# Fitting a minibinder to a loop-rich site on a YopX family protein

A surface made largely of loops poses a chemical problem: it offers a binder exposed backbone, scattered charges and few large greasy side chains to grip. This site, on a YopX family protein from Paenibacillus oleatilyticus, combined a glycine-rich loop with acidic residues and a small nonpolar patch. All structures and binding effects described here were computed, not measured.

Target sequence: MRDYKFRGRRVDNNEWVYGNVLQTGYGTYIIPYQEYAGRLPQIKVHPETVGQYTGLRDSKRTKEYPNGQEIYGGDIFPPGTRTRGEVQIVCYDLELAKYKSVPLSLYNSNAGDGGWTGYSLNPYSEVIGNVWEHPHLLEEAKSQ

Starting 68-residue minibinder: SAEEAMNAIYKALSKSFDPEEIEEFLQIIKKSPLYDDFLDMLMRQIRRGKSPEKVMKSLSLAAEAAAQ

Folding the sequences together gives this model.
């Protein structure tokens, strides 16, 4: 069974929190997996920062990541041949109900509406950031 | 086929644009090496009910930025 795991940035300090997601009419919350003082806290997050774990890990192999980094929605992959030198953003394609690597120019053209043109995730690549922490990676190499 | 895809694009855009406007748009996105991907994105967004005018505008801007 695929792990159901999410992340979001806390509204109180903008730090990442990981766990289950609770979406309500009053807000979006992350429930961490570990108990805290004998209970599971509900941490309010910015809903636009919520990303789902895709179930895949990347190819990074370091002391910190001996089995690779978990790949989430909003993660950034480096440029590749199939993207003609553009960085790629992990997006959920609502039309096909799957995660894709979307070249930056196509990502910018959609304004987050879903239905992404992109490619199957490449777990032999390495996550280099995400759209919330690393907006500088979203600058096109030869534009401006 | 490529012919069928292009016919679908013209059919979808002709409700909002004349042939010269469509050709100008196509020349803009041909500047990007991801031209075929831009055409696929156009048709996906139109099928999802997005405004052809807004989609063409955002794709033109993105394609020009990417071509630099």
């Amino acid at each position: 069974m695929r792990d159901y795991k999410f992340r979001g940035r806390r509204v109180d300090n903008n730090e990442w929190v990981y766990g289950n997601v609770l979406q309500t009419g009053y807000g979006t919350y992350i429930i961490p997996y570990q108990e805290y003082a004998g209970r599971l806290p509900q941490i309010k997050v910015h809903p636009e920062t919520v990303g789902q774990y895709t179930g895949l890990r990347d190819s990074k192999r370091t002391k910190e990541y001996p089995n690779g980094q978990e790949i989430y929605g909003g993660d950034i992959f480096p440029p590749g041949t199939r993207t003609r030198g553009e960085v790629q953003i992990v997006c959920y394609d609502l039309e096909l109900a799957k995660y894709k690597s979307v070249p930056l120019s196509l990502y910018n053209s959609n304004a987050g509406d879903g239905g992404w043109t992109g490619y199957s995730l490449n777990p032999y690549s390495e996550v280099i950031g995400n759209v919330w922490e690393h907006p500088h990676l979203l600058e096109e190499a030869k534009s401006q | 086929s490529a012919e069928e895809a292009m016919n679908a694009i013209y059919k979808a855009l002709s409700k909002s644009f004349d042939p010269e406007e469509i050709e100008e748009f196509l020349q803009i996105i041909k500047k990007s090496p991801l031209y075929d991907d831009f055409l696929d994105m156009l048709m996906r967004q139109i099928r999802r009910g997005k405004s052809p005018e807004k989609v063409m505008k955002s794709l033109s801007l993105a394609a020009e930025a990417a071509a630099q």

The binder initially met the target through helices 3 and 4 and nearby loops. Each trial edited the best binder so far, called the parent, and was compared with it.

## Trial 1: D37L, R44K

The D37L/R44K variant showed reduced predicted binding. In helix 3 of the parent, Asp37 hydrogen-bonded to target Tyr119, and Arg44 formed salt bridges with target Asp93 and Glu95. The variant could not be placed reliably, leaving the cause unclear, and both edits were dropped.

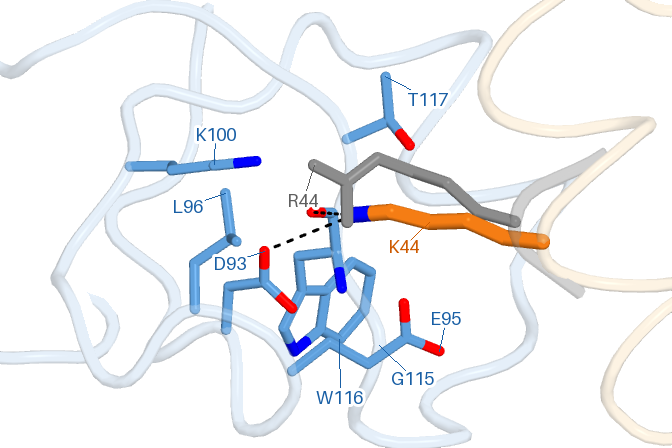
R44K near target Asp93, Glu95 and Thr117, with the old side chain gray, the new one orange and target residues blue. These views use one predicted model apiece and draw its polar contacts as dashes; the description keeps to bonds found in a majority of the models.

## Trial 2: P33I, L34A, D40E

With P33I, L34A and D40E, the binder likely ranked far below the parent. Binder loop residues Pro33 and Leu34 had rested against target Arg84, while Asp40 hydrogen-bonded to target Thr117. No dependable complex emerged. Loosening the loop or shrinking its leucine may have contributed, and the parent stayed.

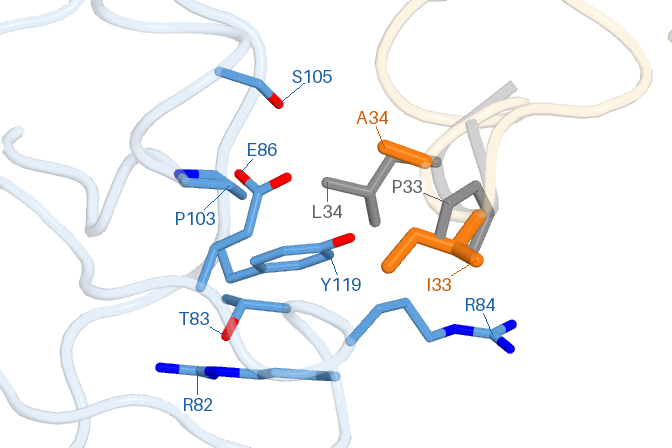
L34A and P33I, laid onto the parent's pose, near target Thr83, Arg84 and Pro103.

## Trial 3: L34I, F38S, K50S

The L34I/F38S/K50S variant lost predicted affinity and was discarded. Binder Leu34 had touched target Pro103, Phe38 had covered target Ser105 and Leu106, and Lys50 had lain against target Asp113. Serine offers little of phenylalanine's nonpolar surface, a possible cause, though the variant's position was uncertain.

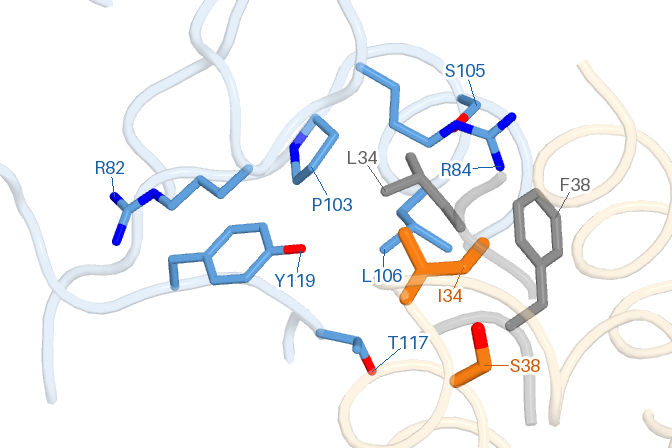
L34I and F38S near target Pro103, Ser105 and Leu106.

## Trial 4: V55I

The V55I binder outperformed the parent in the prediction and replaced it. Neither side chain at this helix 4 position made steady target contact. Elsewhere, binder Met41 and Leu61 gained contact with target Ser109, while Leu34 left target Thr83 and Pro103, and Arg48 lost a hydrogen bond to the backbone of target Asp113. The extra carbon may have acted indirectly, by adjusting how the helices sat together.

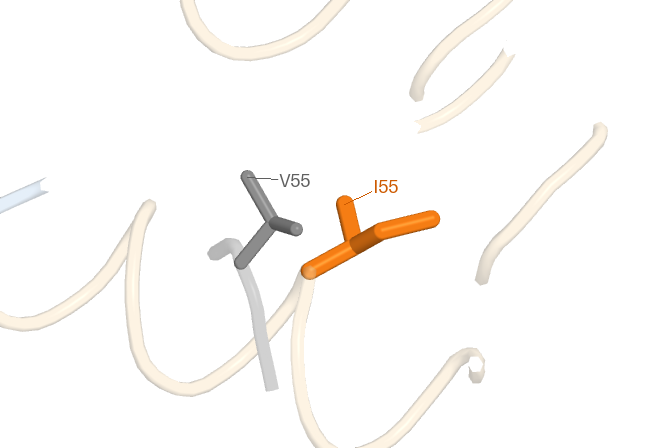
V55I, with no target residue close enough to be drawn.

## Trial 5: P33A, R44G, K54I

With P33A, R44G and K54I, predicted binding weakened sharply, and no credible pose remained. Binder Pro33 had touched target Arg84, and Lys54 had only grazed the glycine-rich loop. Glycine at 44 cannot pair with target Asp93 and Glu95 and tends to destabilize helices, making it a plausible culprit. None was kept.

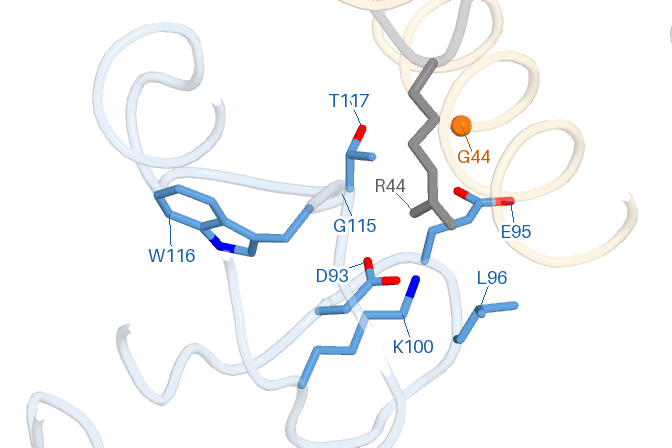
R44G near target Asp93 and Glu95.

## Trial 6: D37L, R44K

The D37L/R44K variant, now carrying Ile55, showed improved predicted binding and became the parent. Binder Leu37 gave up aspartate's hydrogen bond but nestled against target Pro103, Leu106, Gly118 and Tyr119, a largely nonpolar patch suited to leucine. Lys44 kept the salt bridge to target Asp93, lost that to Glu95, and hydrogen-bonded to the backbone of target Trp116. The same pair had fared worse in trial 1, so its value apparently depended on the background.

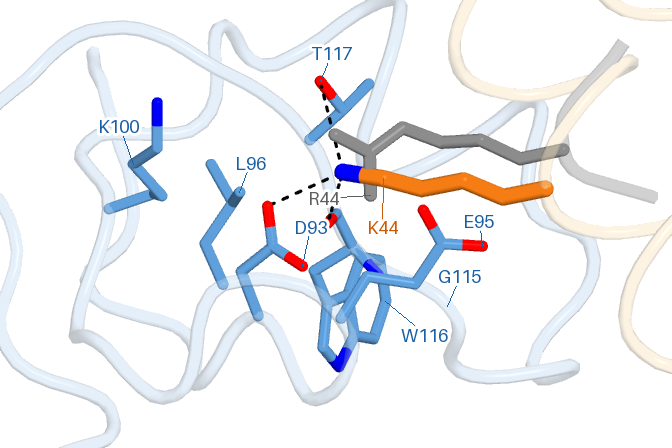
R44K near target Asp93, Glu95, Trp116 and Thr117.

## Trial 7: L34E, L37V, K54N

With L34E, L37V and K54N, the binder likely ranked far below the parent, which was retained. Binder Leu34 and Leu37 had both leaned on target Leu106, and Lys54 had bonded to the backbone of target Ala111. Placement became unreliable, perhaps because a charge and a shorter side chain covered the nonpolar patch poorly.

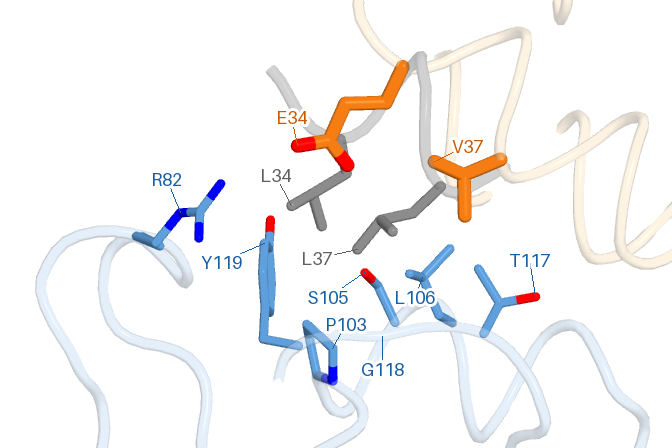
L37V and L34E near target Pro103, Leu106 and Tyr119.

## Trial 8: E24K, Y35F, K50I

The E24K/Y35F/K50I variant gained substantially in predicted affinity, and all three edits were carried forward. Binder positions 24, in helix 2, and 35, in helix 3, had no steady target contact before or after. In the binder's loop, Ile50 traded lysine's salt bridge with target Asp113 for packing on target Gly112.

Binder Gln45 gained a hydrogen bond to target Asn110, and Lys57 and Ser58 engaged target Ala111, although Arg48 lost its salt bridge to Asp113. The binder may have fitted the target's loop better, but no single edit could be credited.

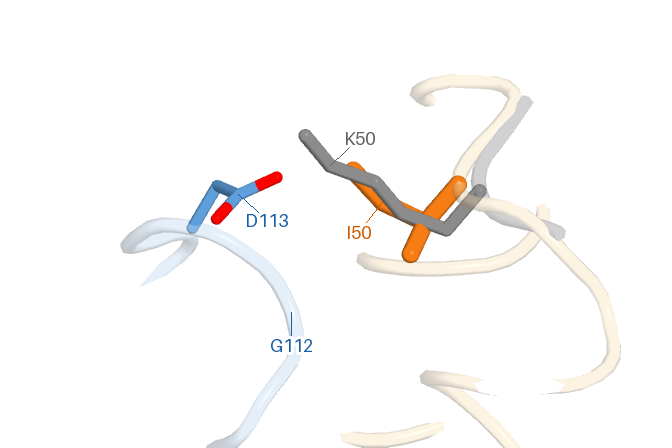
K50I beside target Gly112 and Asp113.

## Trial 9: P33E, S58L

The P33E/S58L binder was predicted to underperform the parent badly and was set aside. Binder Glu33 still touched target Arg84, without forming a salt bridge. In helix 4, Ser58 had hydrogen-bonded to the backbone of target Ser109 and Ala111. Leucine has no hydroxyl and only brushed the target, which plausibly explained part of the loss.

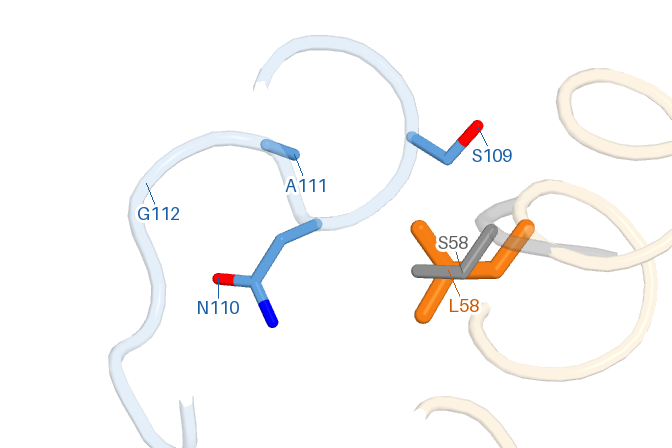
S58L near target Ser109, Asn110 and Ala111.

## Trial 10: R47M, L61D

With R47M and L61D, modelled binding weakened greatly. Binder Met47 lost arginine's salt bridge with target Glu95 and found no steady replacement. Asp61 still touched target Ser109, but put a charge where leucine had packed. Either change could have been costly, and neither was kept.

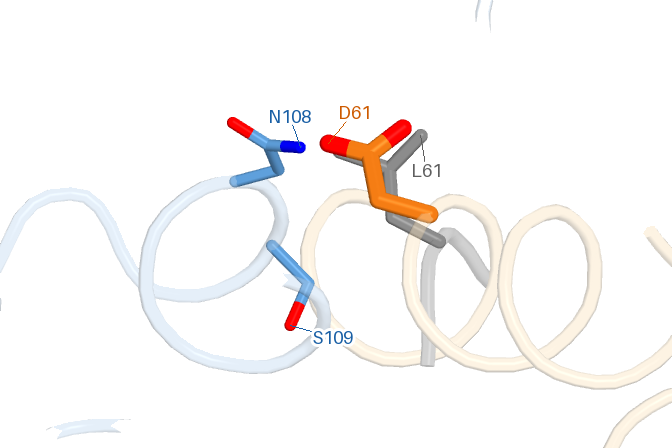
L61D near target Asn108 and Ser109.

## Trial 11: L37K, K44E, K54R

The L37K/K44E/K54R variant showed greatly reduced predicted binding, lacked a trustworthy pose and was dropped. In the parent, Lys44 paired with both Asp93 and Glu95 of the target, and Lys54 with target Asp113. Glutamate at 44 would be expected to repel those acids, while lysine at 37 would bring charge onto the nonpolar patch.

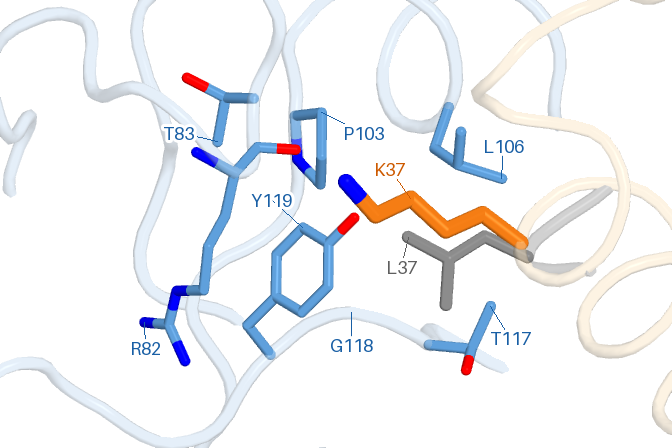
L37K, laid onto the parent's pose, near target Pro103, Leu106 and Tyr119.

## Trial 12: M41F, R48N

With M41F and R48N, the binder likely ranked well below the parent, which stood. Binder Phe41 kept methionine's contacts with target Ser109 and Asn110 but lost Leu106. Arg48 had bonded to the backbone of target Gly112 and Asp113, whereas Asn48 bonded to Gly114 instead. Long, flexible side chains may have followed this surface better.

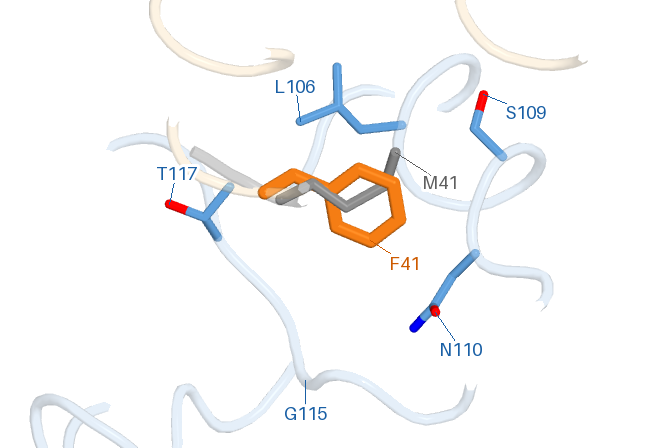
M41F near target Leu106, Ser109 and Asn110.

## Trial 13: F38L, Q45A, R48L

The F38L/Q45A/R48L variant lost much of its predicted affinity and was not kept. Its pose was unresolved. The edits shrank binder Phe38 beside target Leu106 and removed the polar groups with which Gln45 and Arg48 had held target Asn110 and the adjoining backbone, probably leaving that loop short of partners.

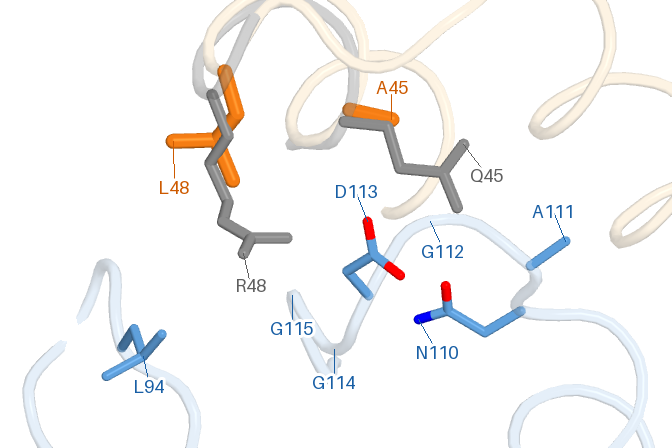
R48L and Q45A, laid onto the parent's pose, near target Asn110, Gly112 and Asp113.

## Trial 14: Q45W

The Q45W binder fell far short of the parent in the prediction and was discarded. Tryptophan lay against target Asn110 and Ala111 but lacked glutamine's hydrogen bond to Asn110. Binder Asp40 also lost hold of target Thr117, although Lys44 gained a hydrogen bond there. This lone edit suggested that a slim polar side chain suited position 45 better than a bulky ring.

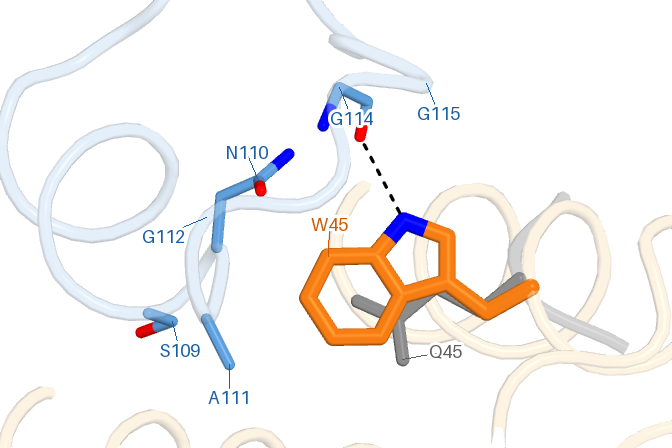
Q45W near target Asn110, Ala111 and Gly112.

## Trial 15: K54Y, A62T

With K54Y and A62T, computed binding dropped steeply, so the parent remained. Binder Tyr54 exchanged the salt bridge to target Asp113 for backbone hydrogen bonds at target Asn110 and Ala111. Thr62, like alanine, only skimmed target Ser109. The new bonds may not have repaid the lost charge pair and the hydrogen bond that binder Asp40 lost to target Thr117.

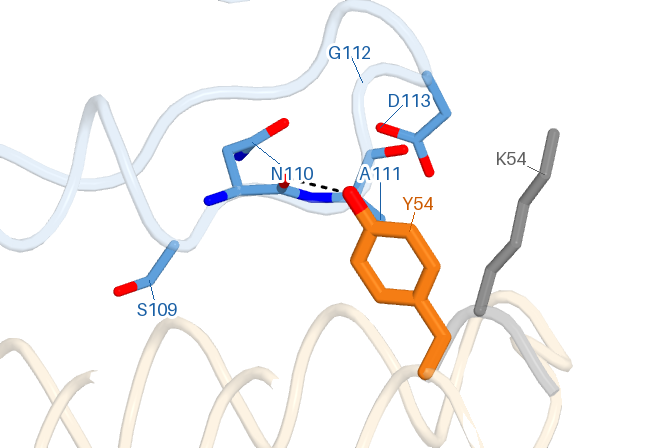
K54Y near target Asn110, Ala111 and Asp113.

## Trial 16: D40N, I50Y

The D40N/I50Y variant showed much weaker predicted binding and was dropped. Binder Asn40 lost aspartate's hydrogen bond and scarcely reached target Thr117. Tyr50 hydrogen-bonded to target Asp113 but abandoned Gly112. As in trial 8, a polar link from position 50 to Asp113 belonged to the lower-ranked design, though other edits clouded both comparisons.

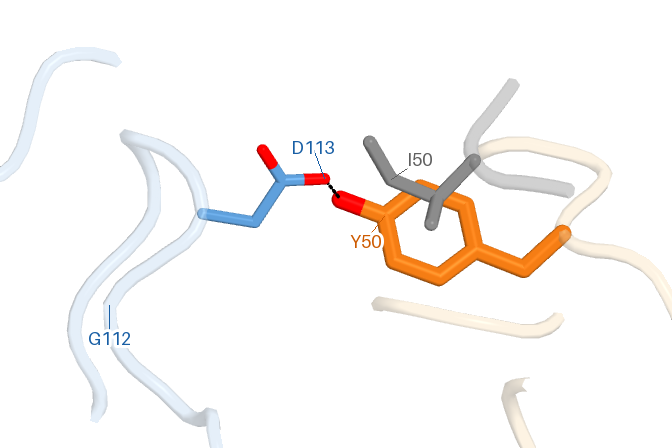
I50Y beside target Gly112 and Asp113.

## Trial 17: D40S, R47F

With D40S and R47F, the binder likely ranked far beneath the parent, and neither edit survived. Binder Ser40 preserved the hydrogen bond to target Thr117, but Phe47 had no steady contact. As in trial 10, the salt bridge from position 47 to target Glu95 vanished, suggesting that it mattered.

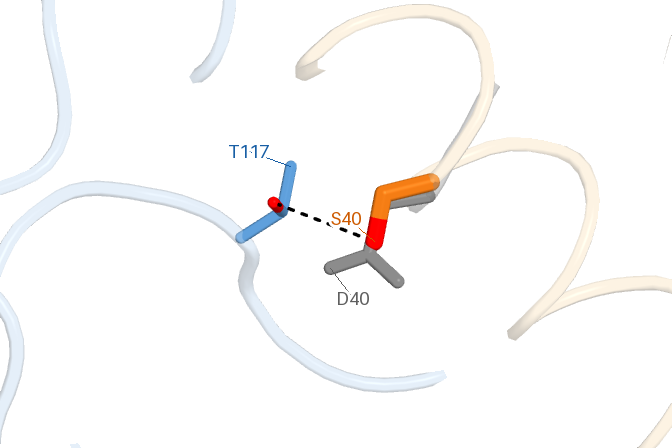
D40S beside target Thr117.

## Trial 18: A62L

The A62L variant suffered a large loss of predicted affinity and was set aside. Leucine packed on target Ser109, which alanine had hardly touched, but binder Leu34 lost target Leu106 and Arg48 lost its bond to the backbone of target Asp113. Added bulk on helix 4 may have nudged the binder out of place.

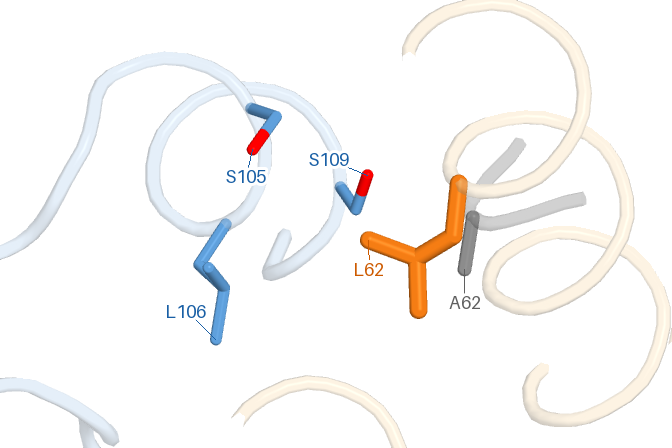
A62L near target Ser105, Leu106 and Ser109.

## Trial 19: K57M, A65T

The K57M/A65T binder was predicted to underperform the parent by a wide margin and was not kept. In helix 4, Met57 retained lysine's contact with target Ala111, and Thr65 settled against target Ser105. These contacts did not explain the decline.

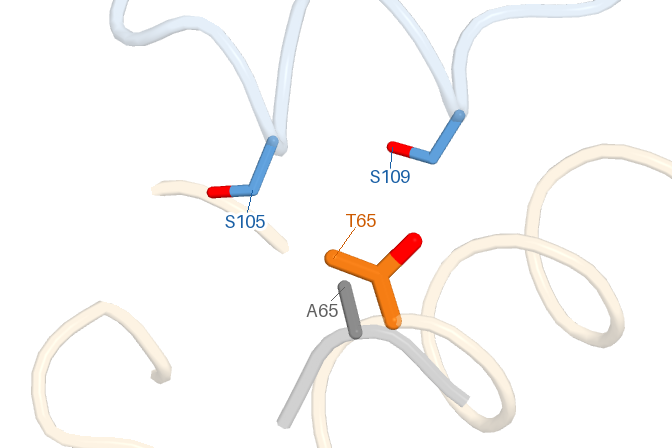
A65T near target Ser105 and Ser109.

## The final design

The best design came from trial 8 and carried E24K, Y35F, D37L, R44K, K50I and V55I. It had a confidently modelled interface and was predicted to bind far better than the start.

Final sequence: SAEEAMNAIYKALSKSFDPEEIEKFLQIIKKSPLFDLFLDMLMKQIRRGISPEKIMKSLSLAAEAAAQ

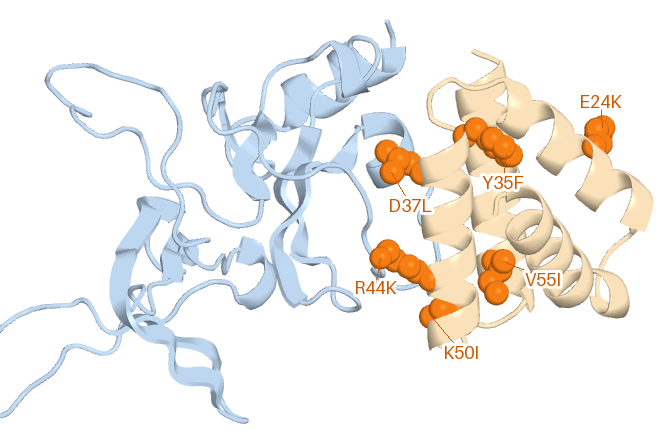
The final complex, with the target pale blue, the binder pale orange and side chains that differ from the start as orange spheres.

## What this target wants

The predictions favored nonpolar binder residues around target Pro103 and Leu106, namely Leu34, Leu37, Phe38 and Met41. They favored positive charges at 44 and 47 facing target Asp93 and Glu95, and at 54 facing Asp113. Binder Gln45, Arg48 and Ser58 supplied hydrogen bonds to the target's Ser109–Asp113 stretch, largely through its backbone, while Ile50 covered target Gly112 and Asp40 bonded to target Thr117. Ile55 helped without steady contact of its own.

The clearest things to avoid, each tested alone, were tryptophan at 45 and leucine at 62. Combined edits also argued, less directly, against putting charge on the nonpolar patch, removing the positive charges, or stripping hydrogen-bond donors from beside the glycine-rich loop.